Client: The target is the flagellar protein FlgN from Guyparkeria, possibly just one domain of it.

Target sequence: MTDVSSIEASIEELDGLALSLDQIASRIEAGDQDETLSEMAEGLDQAEAQIAELVVEAESRQQLGDPRLVALKSDWLNRFERFFGLVERARRQLNGEAELRLSRHRASDAYLKNQVS

Starting antibody Fv: VH: DVQLQESGPSLVKPSQTLSLTCSVTGDLISSNFWSWIRKFPGNRLEYMGYVFSSRRPYYNPSLKSRISITRDTSKNQYYLDLNSVTTEDTATYYCANRIMEYWGQGTLVTVSA VL: DIVLTQSPATLSVTPGNSVSLSCRASQSIIKMLHWYQQKSHESPRLLIKFASFPESGIPSRFSGSGSGTDFTLSINSVETEDFGMYFCQQSLFGLRTFGGGTKLEIK

This is the structural model for those sequences.
Amino acid sequence: MTDVSSIEASIEELDGLALSLDQIASRIEAGDQDETLSEMAEGLDQAEAQIAELVVEAESRQQLGDPRLVALKSDWLNRFERFFGLVERARRQLNGEAELRLSRHRASDAYLKNQVS
Amino acid sequence: DVQLQESGPSLVKPSQTLSLTCSVTGDLISSNFWSWIRKFPGNRLEYMGYVFSSRRPYYNPSLKSRISITRDTSKNQYYLDLNSVTTEDTATYYCANRIMEYWGQGTLVTVSA
Amino acid sequence: DIVLTQSPATLSVTPGNSVSLSCRASQSIIKMLHWYQQKSHESPRLLIKFASFPESGIPSRFSGSGSGTDFTLSINSVETEDFGMYFCQQSLFGLRTFGGGTKLEIK
């Protein structure tokens, strides 16, 4: 029987998800932030869920010490940290841009009122 | 728009099996992780486990010899069976989706002789 | 395996004042930490996900911060509707676990 949940098959699925998350990250870095931040959050949730499932399967097969699984977990911890950092920076930039627009709008309104008065 | 509703008995005798149903509307049971959580008297929460797709359910190790989480995609329901209950299993039982964004109302189950 | 320790266990506050609730993880969970509110006779409500991302519809007075092992939920200008239990929860690979909770009560 081919082991559908084998460590190798699961790693390949997660590699595909990593590529998808990298594409979302590129869109965020390019300034496409409205709905892409939500897409990133959902992708991170999915990645965590798939890794949790792999850990459960590995535990049931007494394979928690498999070097491939250990490396996978380490690689994904680094990806999570990178993606969280990206999302935090993007959110700060978005909030900062909104505050700047409001500040410019308020300043413009004050200037216009002074011209009229 | 996802809604979850727990159903089942409110009183179970020690040594029996506690069996609960979660009915889901607004999402397909086959497309997500579905969890059971319980809250003990004294406000302690315990994550009991989840079920996802055709893969093996995940169970809290403290419960793994007594717990079963199953699903029926045709009814869009998933289930909790907890065997050999004691009074320490008295709690409010909740069903929830994977990230616990949506919760059922909760159902109090009392284990008493 | 991952233990979340919330402090204080009970926090008494006069409405209008600000508070901070602490959650500490026994090992790094990066930002895989979420905050829930549970009022009497209600189901838990997700407030903050991934340490600092507010859920839709959550009042702006709620904010979260932290990474690694130390996390904070801040409530600026507590309102009477905010009293209840607050739980942190982690979702780093495998078993989801909850902290013991902090009860926010009127002083």

Consultant: Every structure and binding outcome here is a computed prediction, not a measurement.

Client: Numbering sequentially along the heavy chain (HC) and light chain (LC), what does the first trial, LC F53→A in CDR-L2, do?

Consultant: It brings a large predicted loss. In the starting design, the ring rests against target V87 and R91, while the alanine variant cannot be placed reliably on the target. A methyl group probably leaves too much of that surface uncovered. The starting design remains the incumbent.

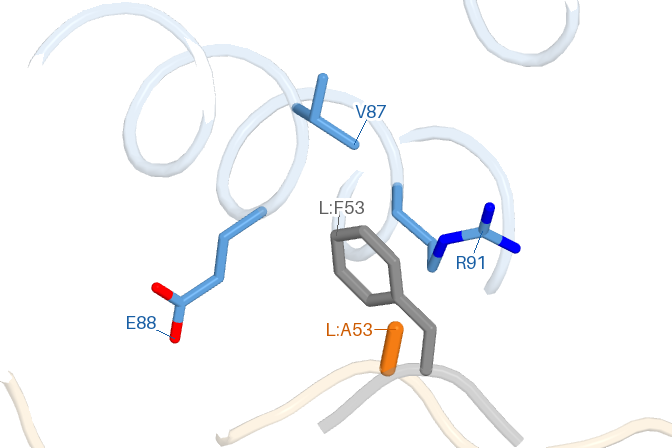
LC F53→A with target V87, E88 and R91, showing the old side chain in gray, the new one in orange and target residues in blue. Here and below, any dashes link polar atoms that lie close in one sampled model; only those that persist from model to model count as bonds in the text.

Client: What about HC Y50→K, in CDR-H2?

Consultant: That is predicted to be harmful, so it is dropped. The tyrosine only grazes target A52 and E53, yet with lysine the binding arrangement becomes uncertain. Such light contacts do not explain the loss, though the ring may support the neighboring loops.

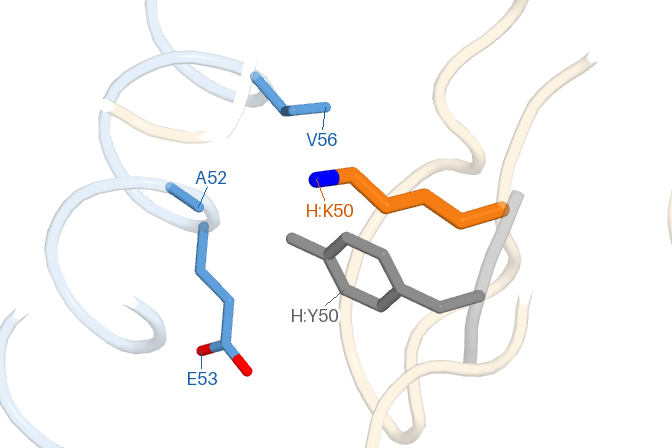
HC Y50→K with target A52, E53 and V56.

Client: In the same loop, how does HC Y58→E fare?

Consultant: It is predicted to be strongly deleterious and is discarded. The tyrosine lies against target V56, and the glutamate variant has no dependable placement. A carboxylate is a poor partner for valine, and the surrounding helix is already acidic, so lost nonpolar contact and charge repulsion could both contribute.

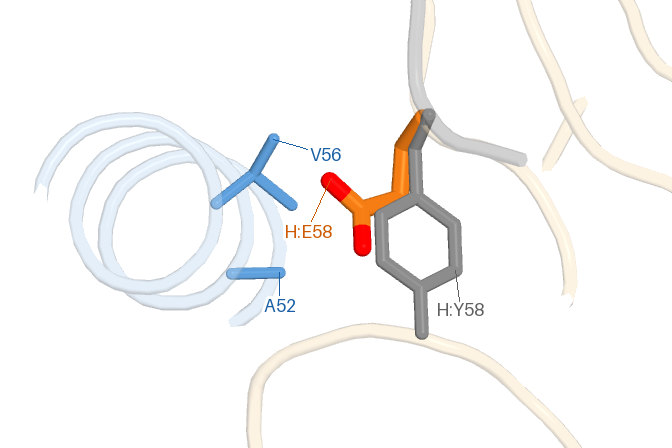
HC Y58→E, laid onto the earlier design's pose, with target A52 and V56.

Client: Does LC F93→L, in CDR-L3, change anything?

Consultant: Yes, the predicted loss is large, and the incumbent stands. The phenylalanine nestles among target I51, L77 and F80, a hydrophobic patch spanning neighboring helices. With leucine, the complex is no longer modelled convincingly. Since leucine is also hydrophobic, the site seems to need the reach or flat shape of the ring.

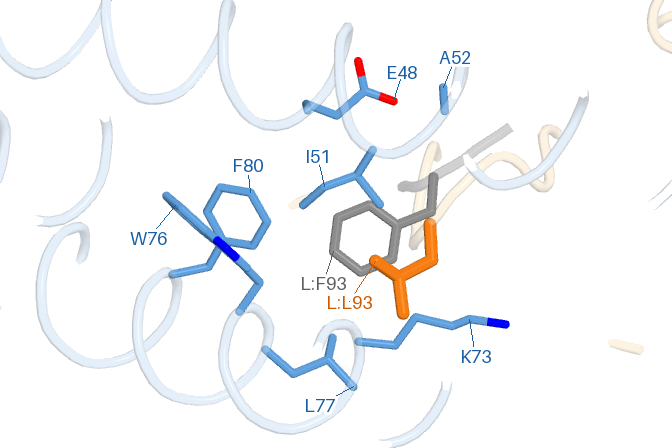
LC F93→L with target E48, I51, A52, K73, W76, L77 and F80.

Client: And LC S52→W, in CDR-L2?

Consultant: This edit is predicted to be beneficial, and the variant becomes the incumbent. Serine makes a hydrogen bond to target E88 and a backbone hydrogen bond with target R91. Tryptophan gives those up and lies against target V87 and R91, while LC F53 shifts from target V87 toward L37 and S38. The rings together cover more of the target, which plausibly outweighs hydrogen bonds that water could also supply.

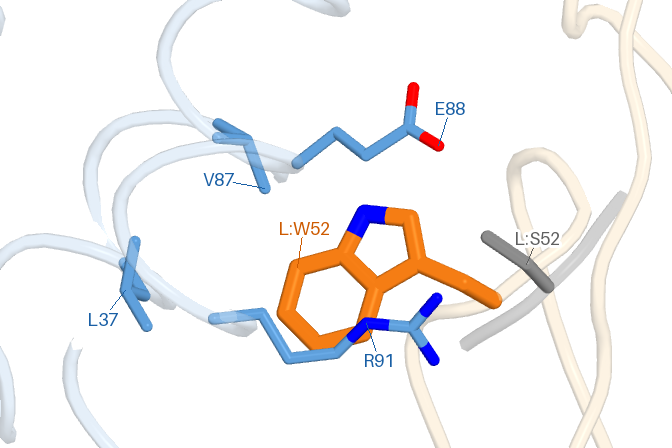
LC S52→W with target L37, V87, E88 and R91.

Client: With that tryptophan in place, what happens with HC I99→S in CDR-H3?

Consultant: It is predicted to be neutral, and the incumbent keeps its isoleucine. That side chain presses on target D45, which serine only brushes. LC F50 also loses touch with target D45, and LC F53 with target S38 and A41. Apparently these contacts can loosen at little cost.

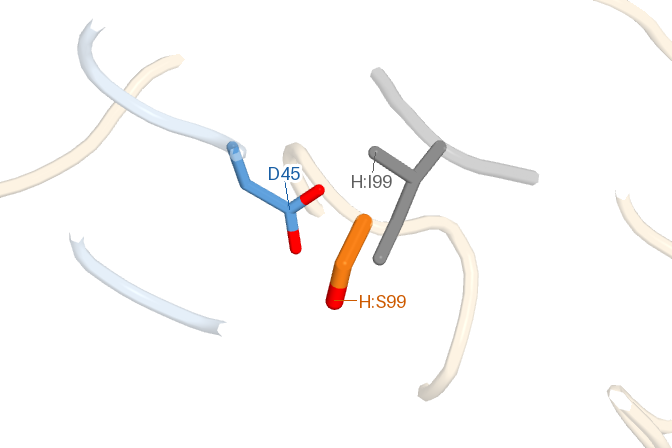
HC I99→S with target D45.

Client: Suppose HC F33→E in CDR-H1, HC P57→L in CDR-H2 and HC R98→M in CDR-H3 come together?

Consultant: The combination is predicted to be harmless, but offers no gain and is not kept. HC F33 contacts target A49 and E53, whereas glutamate loses the former and sets its negative charge beside the latter. HC L57 skims target V56 just as proline does, and HC M98 preserves arginine's contact with target A49. The salt bridge to target E53 passes from HC R55 to HC R56. Opposing effects may cancel, so no single edit can be called neutral.

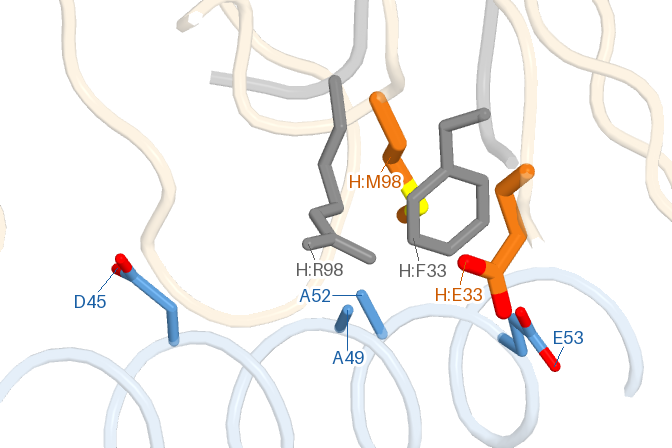
HC R98→M and HC F33→E with target D45, A49, A52 and E53.

Client: Where does LC K31→N, in CDR-L1, leave us?

Consultant: With a predicted loss and the same incumbent. Lysine lies along target F84 and forms a salt bridge with target E88. Asparagine keeps only the F84 contact. Nearby, LC F50 loses target L44, and LC F53 trades target S38 for V87. A long, positive side chain may suit this spot better, although the salt bridge cannot be separated from those other shifts.

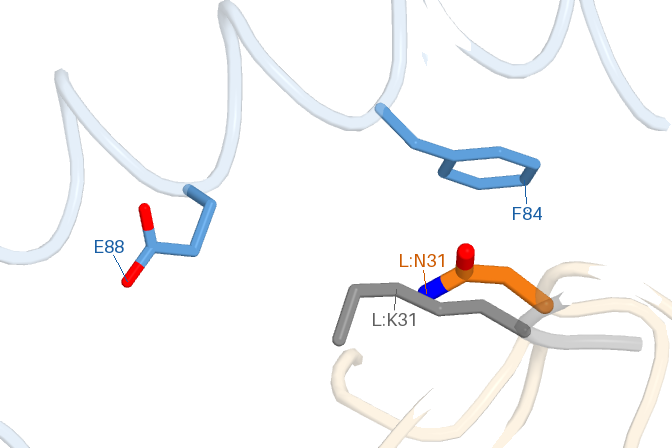
LC K31→N with target F84 and E88.

Client: What does the trial of HC Y58→W show?

Consultant: It is predicted to be helpful, making this the new incumbent. Tryptophan sits against target V56, as tyrosine does. Elsewhere, LC I30 gains contact with target L77 and LC F93 loses target F80. The contacts alone do not settle the reason, but a broader ring covering the valine would fit both this result and the loss with glutamate.

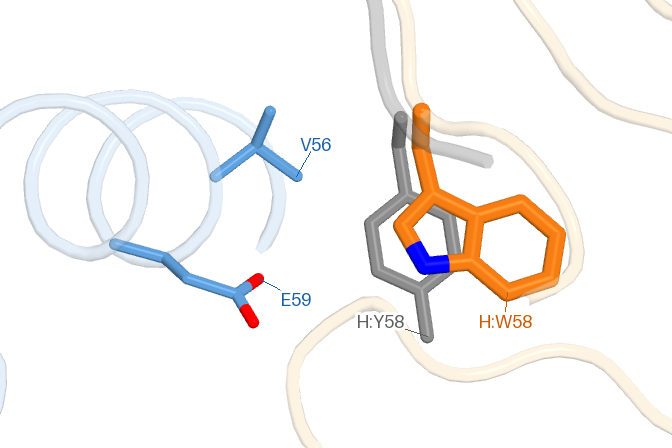
HC Y58→W with target V56 and E59.

Client: How about HC R56→G in CDR-H2, along with LC F50→D and LC F53→K in CDR-L2?

Consultant: Together they are predicted to be very harmful, and none is retained. In the incumbent, HC R56 forms a salt bridge with target E57 and a hydrogen bond with target S60. LC F50 covers target L44, D45 and F84, and LC F53 meets target A41. The variant's position on the target is unresolved. Removing the arginine, swapping rings for charges and putting aspartate near target D45 are all plausible causes, but their shares are unknown.

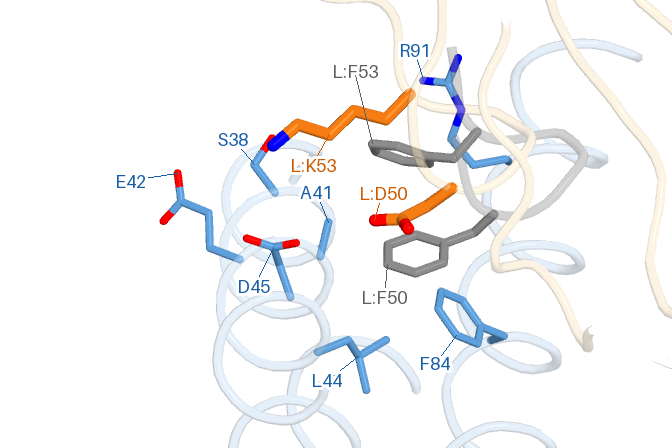
LC F50→D and LC F53→K with target S38, A41, E42, L44, D45, F84 and R91.

Client: And if HC R56→G comes instead with HC I99→V and, in CDR-L3, LC G94→L?

Consultant: A large loss is predicted, so the incumbent is unchanged. HC G56 gives up the bonds to target E57 and S60 and merely grazes V56, although HC R55 takes over the salt bridge. HC V99 has less contact with target D45 than isoleucine does. LC G94 hardly reaches target E48 and A52, whereas leucine sits firmly against A52 and V55.

Meanwhile, LC I30 loses target L77 and F80, and LC F93 loses target I51. The added bulk may push the light chain off its hydrophobic patch, but the missing arginine could matter as well.

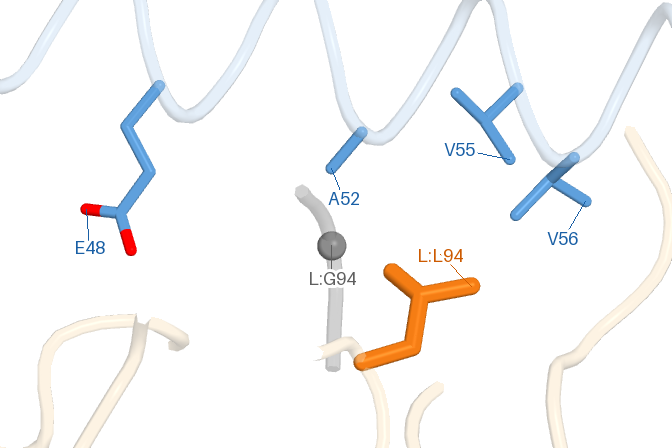
LC G94→L with target E48, A52, V55 and V56.

Client: What comes of LC M32→F, in CDR-L1?

Consultant: It is predicted to be deleterious, and methionine stays. Both side chains contact target E48, F80 and F84. HC R98 gains a salt bridge to target E48 and LC F93 regains target F80, while LC F50 loses target L44. That exchange does not clearly explain the result. Flexible methionine may simply fit between these residues better than a rigid ring.

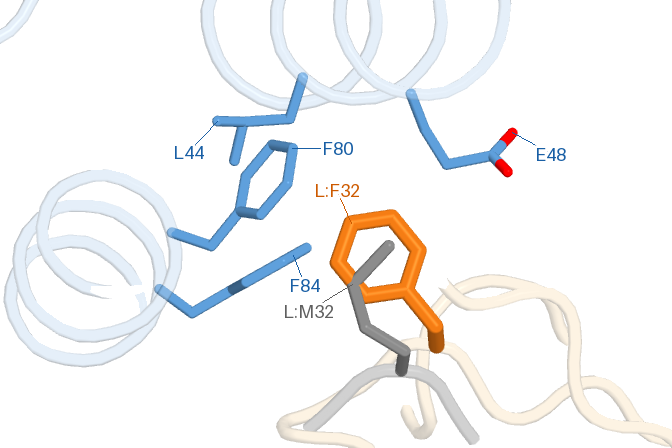
LC M32→F with target L44, E48, F80 and F84.

Client: How does HC R55→H, in CDR-H2, compare?

Consultant: It is predicted to be neutral and is not carried forward. Arginine leans on target E53, while histidine makes no consistent contact. HC S54 now forms a hydrogen bond with that glutamate, HC R56 reaches target V56, and HC R98 pairs with target E48. The arginine at HC 55 seems dispensable, perhaps because other residues compensate.

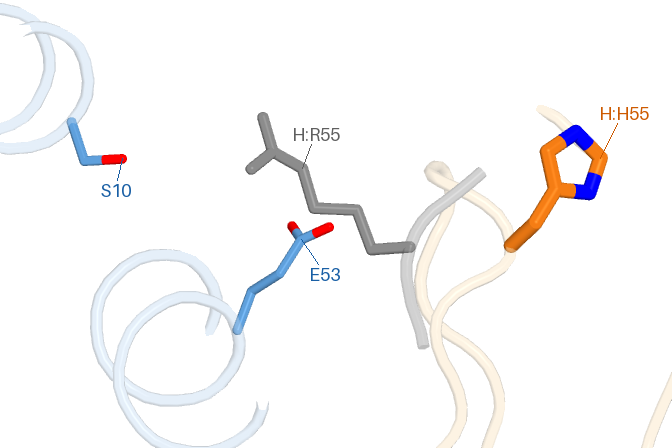
HC R55→H with target S10 and E53.

Client: What is the outcome for LC S91→D, in CDR-L3?

Consultant: It is predicted to be severely harmful and is set aside. Serine sits lightly beside target E48, so aspartate brings like charges close together. Repulsion is the likely cause, and new contacts from HC R98 to target E48 and from LC F50 to target A41 do not make up for the loss. Even a residue with little contact can be constrained by a nearby charge.

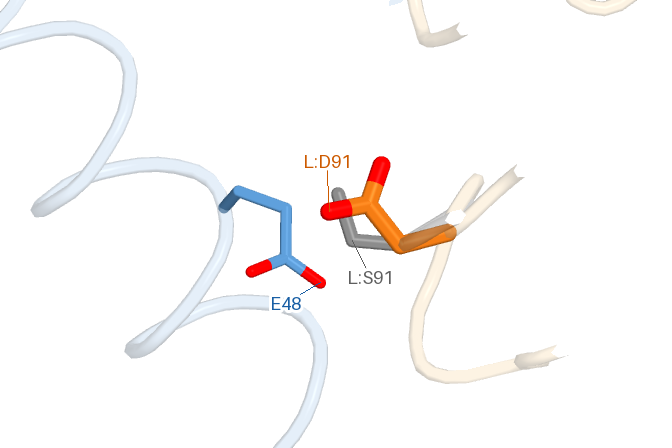
LC S91→D with target E48.

Client: What about combining HC R55→G, HC R98→Y and LC K31→R?

Consultant: That gives a predicted gain, and the variant replaces the incumbent. HC R98 only brushes target D45, Q46 and A49, whereas tyrosine lies against E48 and A49 and forms a hydrogen bond with E48. HC G55 gives up contact with target E53, which HC S54 engages instead. LC R31 stays against target F84 but lacks lysine's salt bridge to E88, so that bridge is not essential in this setting.

LC K49, in the framework, also gains target D45, and HC R56 moves from target S60 to lie along E57. The tyrosine is an appealing explanation, since it pairs a ring with a hydrogen-bond donor, but no variant isolates it.

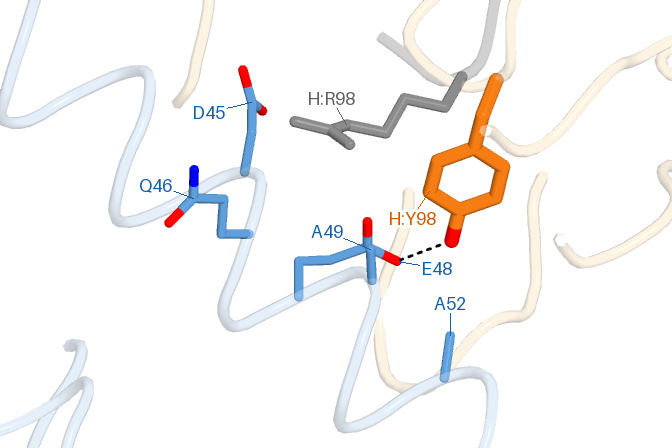
HC R98→Y with target D45, Q46, E48, A49 and A52.

Client: Which design comes out best overall?

Consultant: The one carrying LC S52→W, LC K31→R, HC R55→G, HC Y58→W and HC R98→Y. It shows a large predicted gain over the start, with a confidently modelled interface.

Its sequence: VH: DVQLQESGPSLVKPSQTLSLTCSVTGDLISSNFWSWIRKFPGNRLEYMGYVFSSGRPWYNPSLKSRISITRDTSKNQYYLDLNSVTTEDTATYYCANYIMEYWGQGTLVTVSA VL: DIVLTQSPATLSVTPGNSVSLSCRASQSIIRMLHWYQQKSHESPRLLIKFAWFPESGIPSRFSGSGSGTDFTLSINSVETEDFGMYFCQQSLFGLRTFGGGTKLEIK

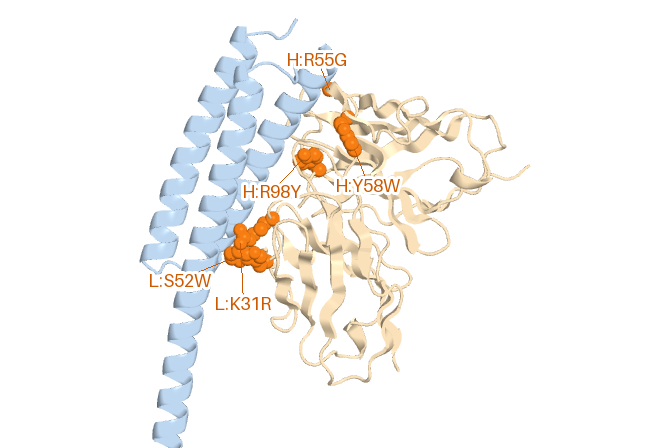
The whole final complex, with the target in pale blue, the binder in pale orange and side chains that differ from the start as orange spheres.

Client: So what does this target want from a binder?

Consultant: The predictions favor broad aromatic coverage of its helices. LC F93 occupies the patch around target I51 and L77, LC W52 covers target V87 and R91, LC F53 meets target L37 and A41, and HC W58 covers target V56. LC I30, M32 and F50 surround target F84, with flexible methionine preferred to a ring at LC 32 and a long, basic side chain apparently suiting LC 31.

Along the acidic helix, the favored design offers positive charges and hydrogen-bond donors: LC K49 for target D45, LC R96 and HC Y98 for target E48, HC S54 for target E53, and HC R56 for target E57. Several of these are never tested individually. HC 55 and HC 99 look more tolerant of change.

The predictions argue against acidic residues at LC 91 or HC 58, smaller side chains at LC 53 or LC 93, and lysine in place of HC Y50. Removing HC R56 or enlarging LC G94 is also suspect, though that evidence comes only from combined edits.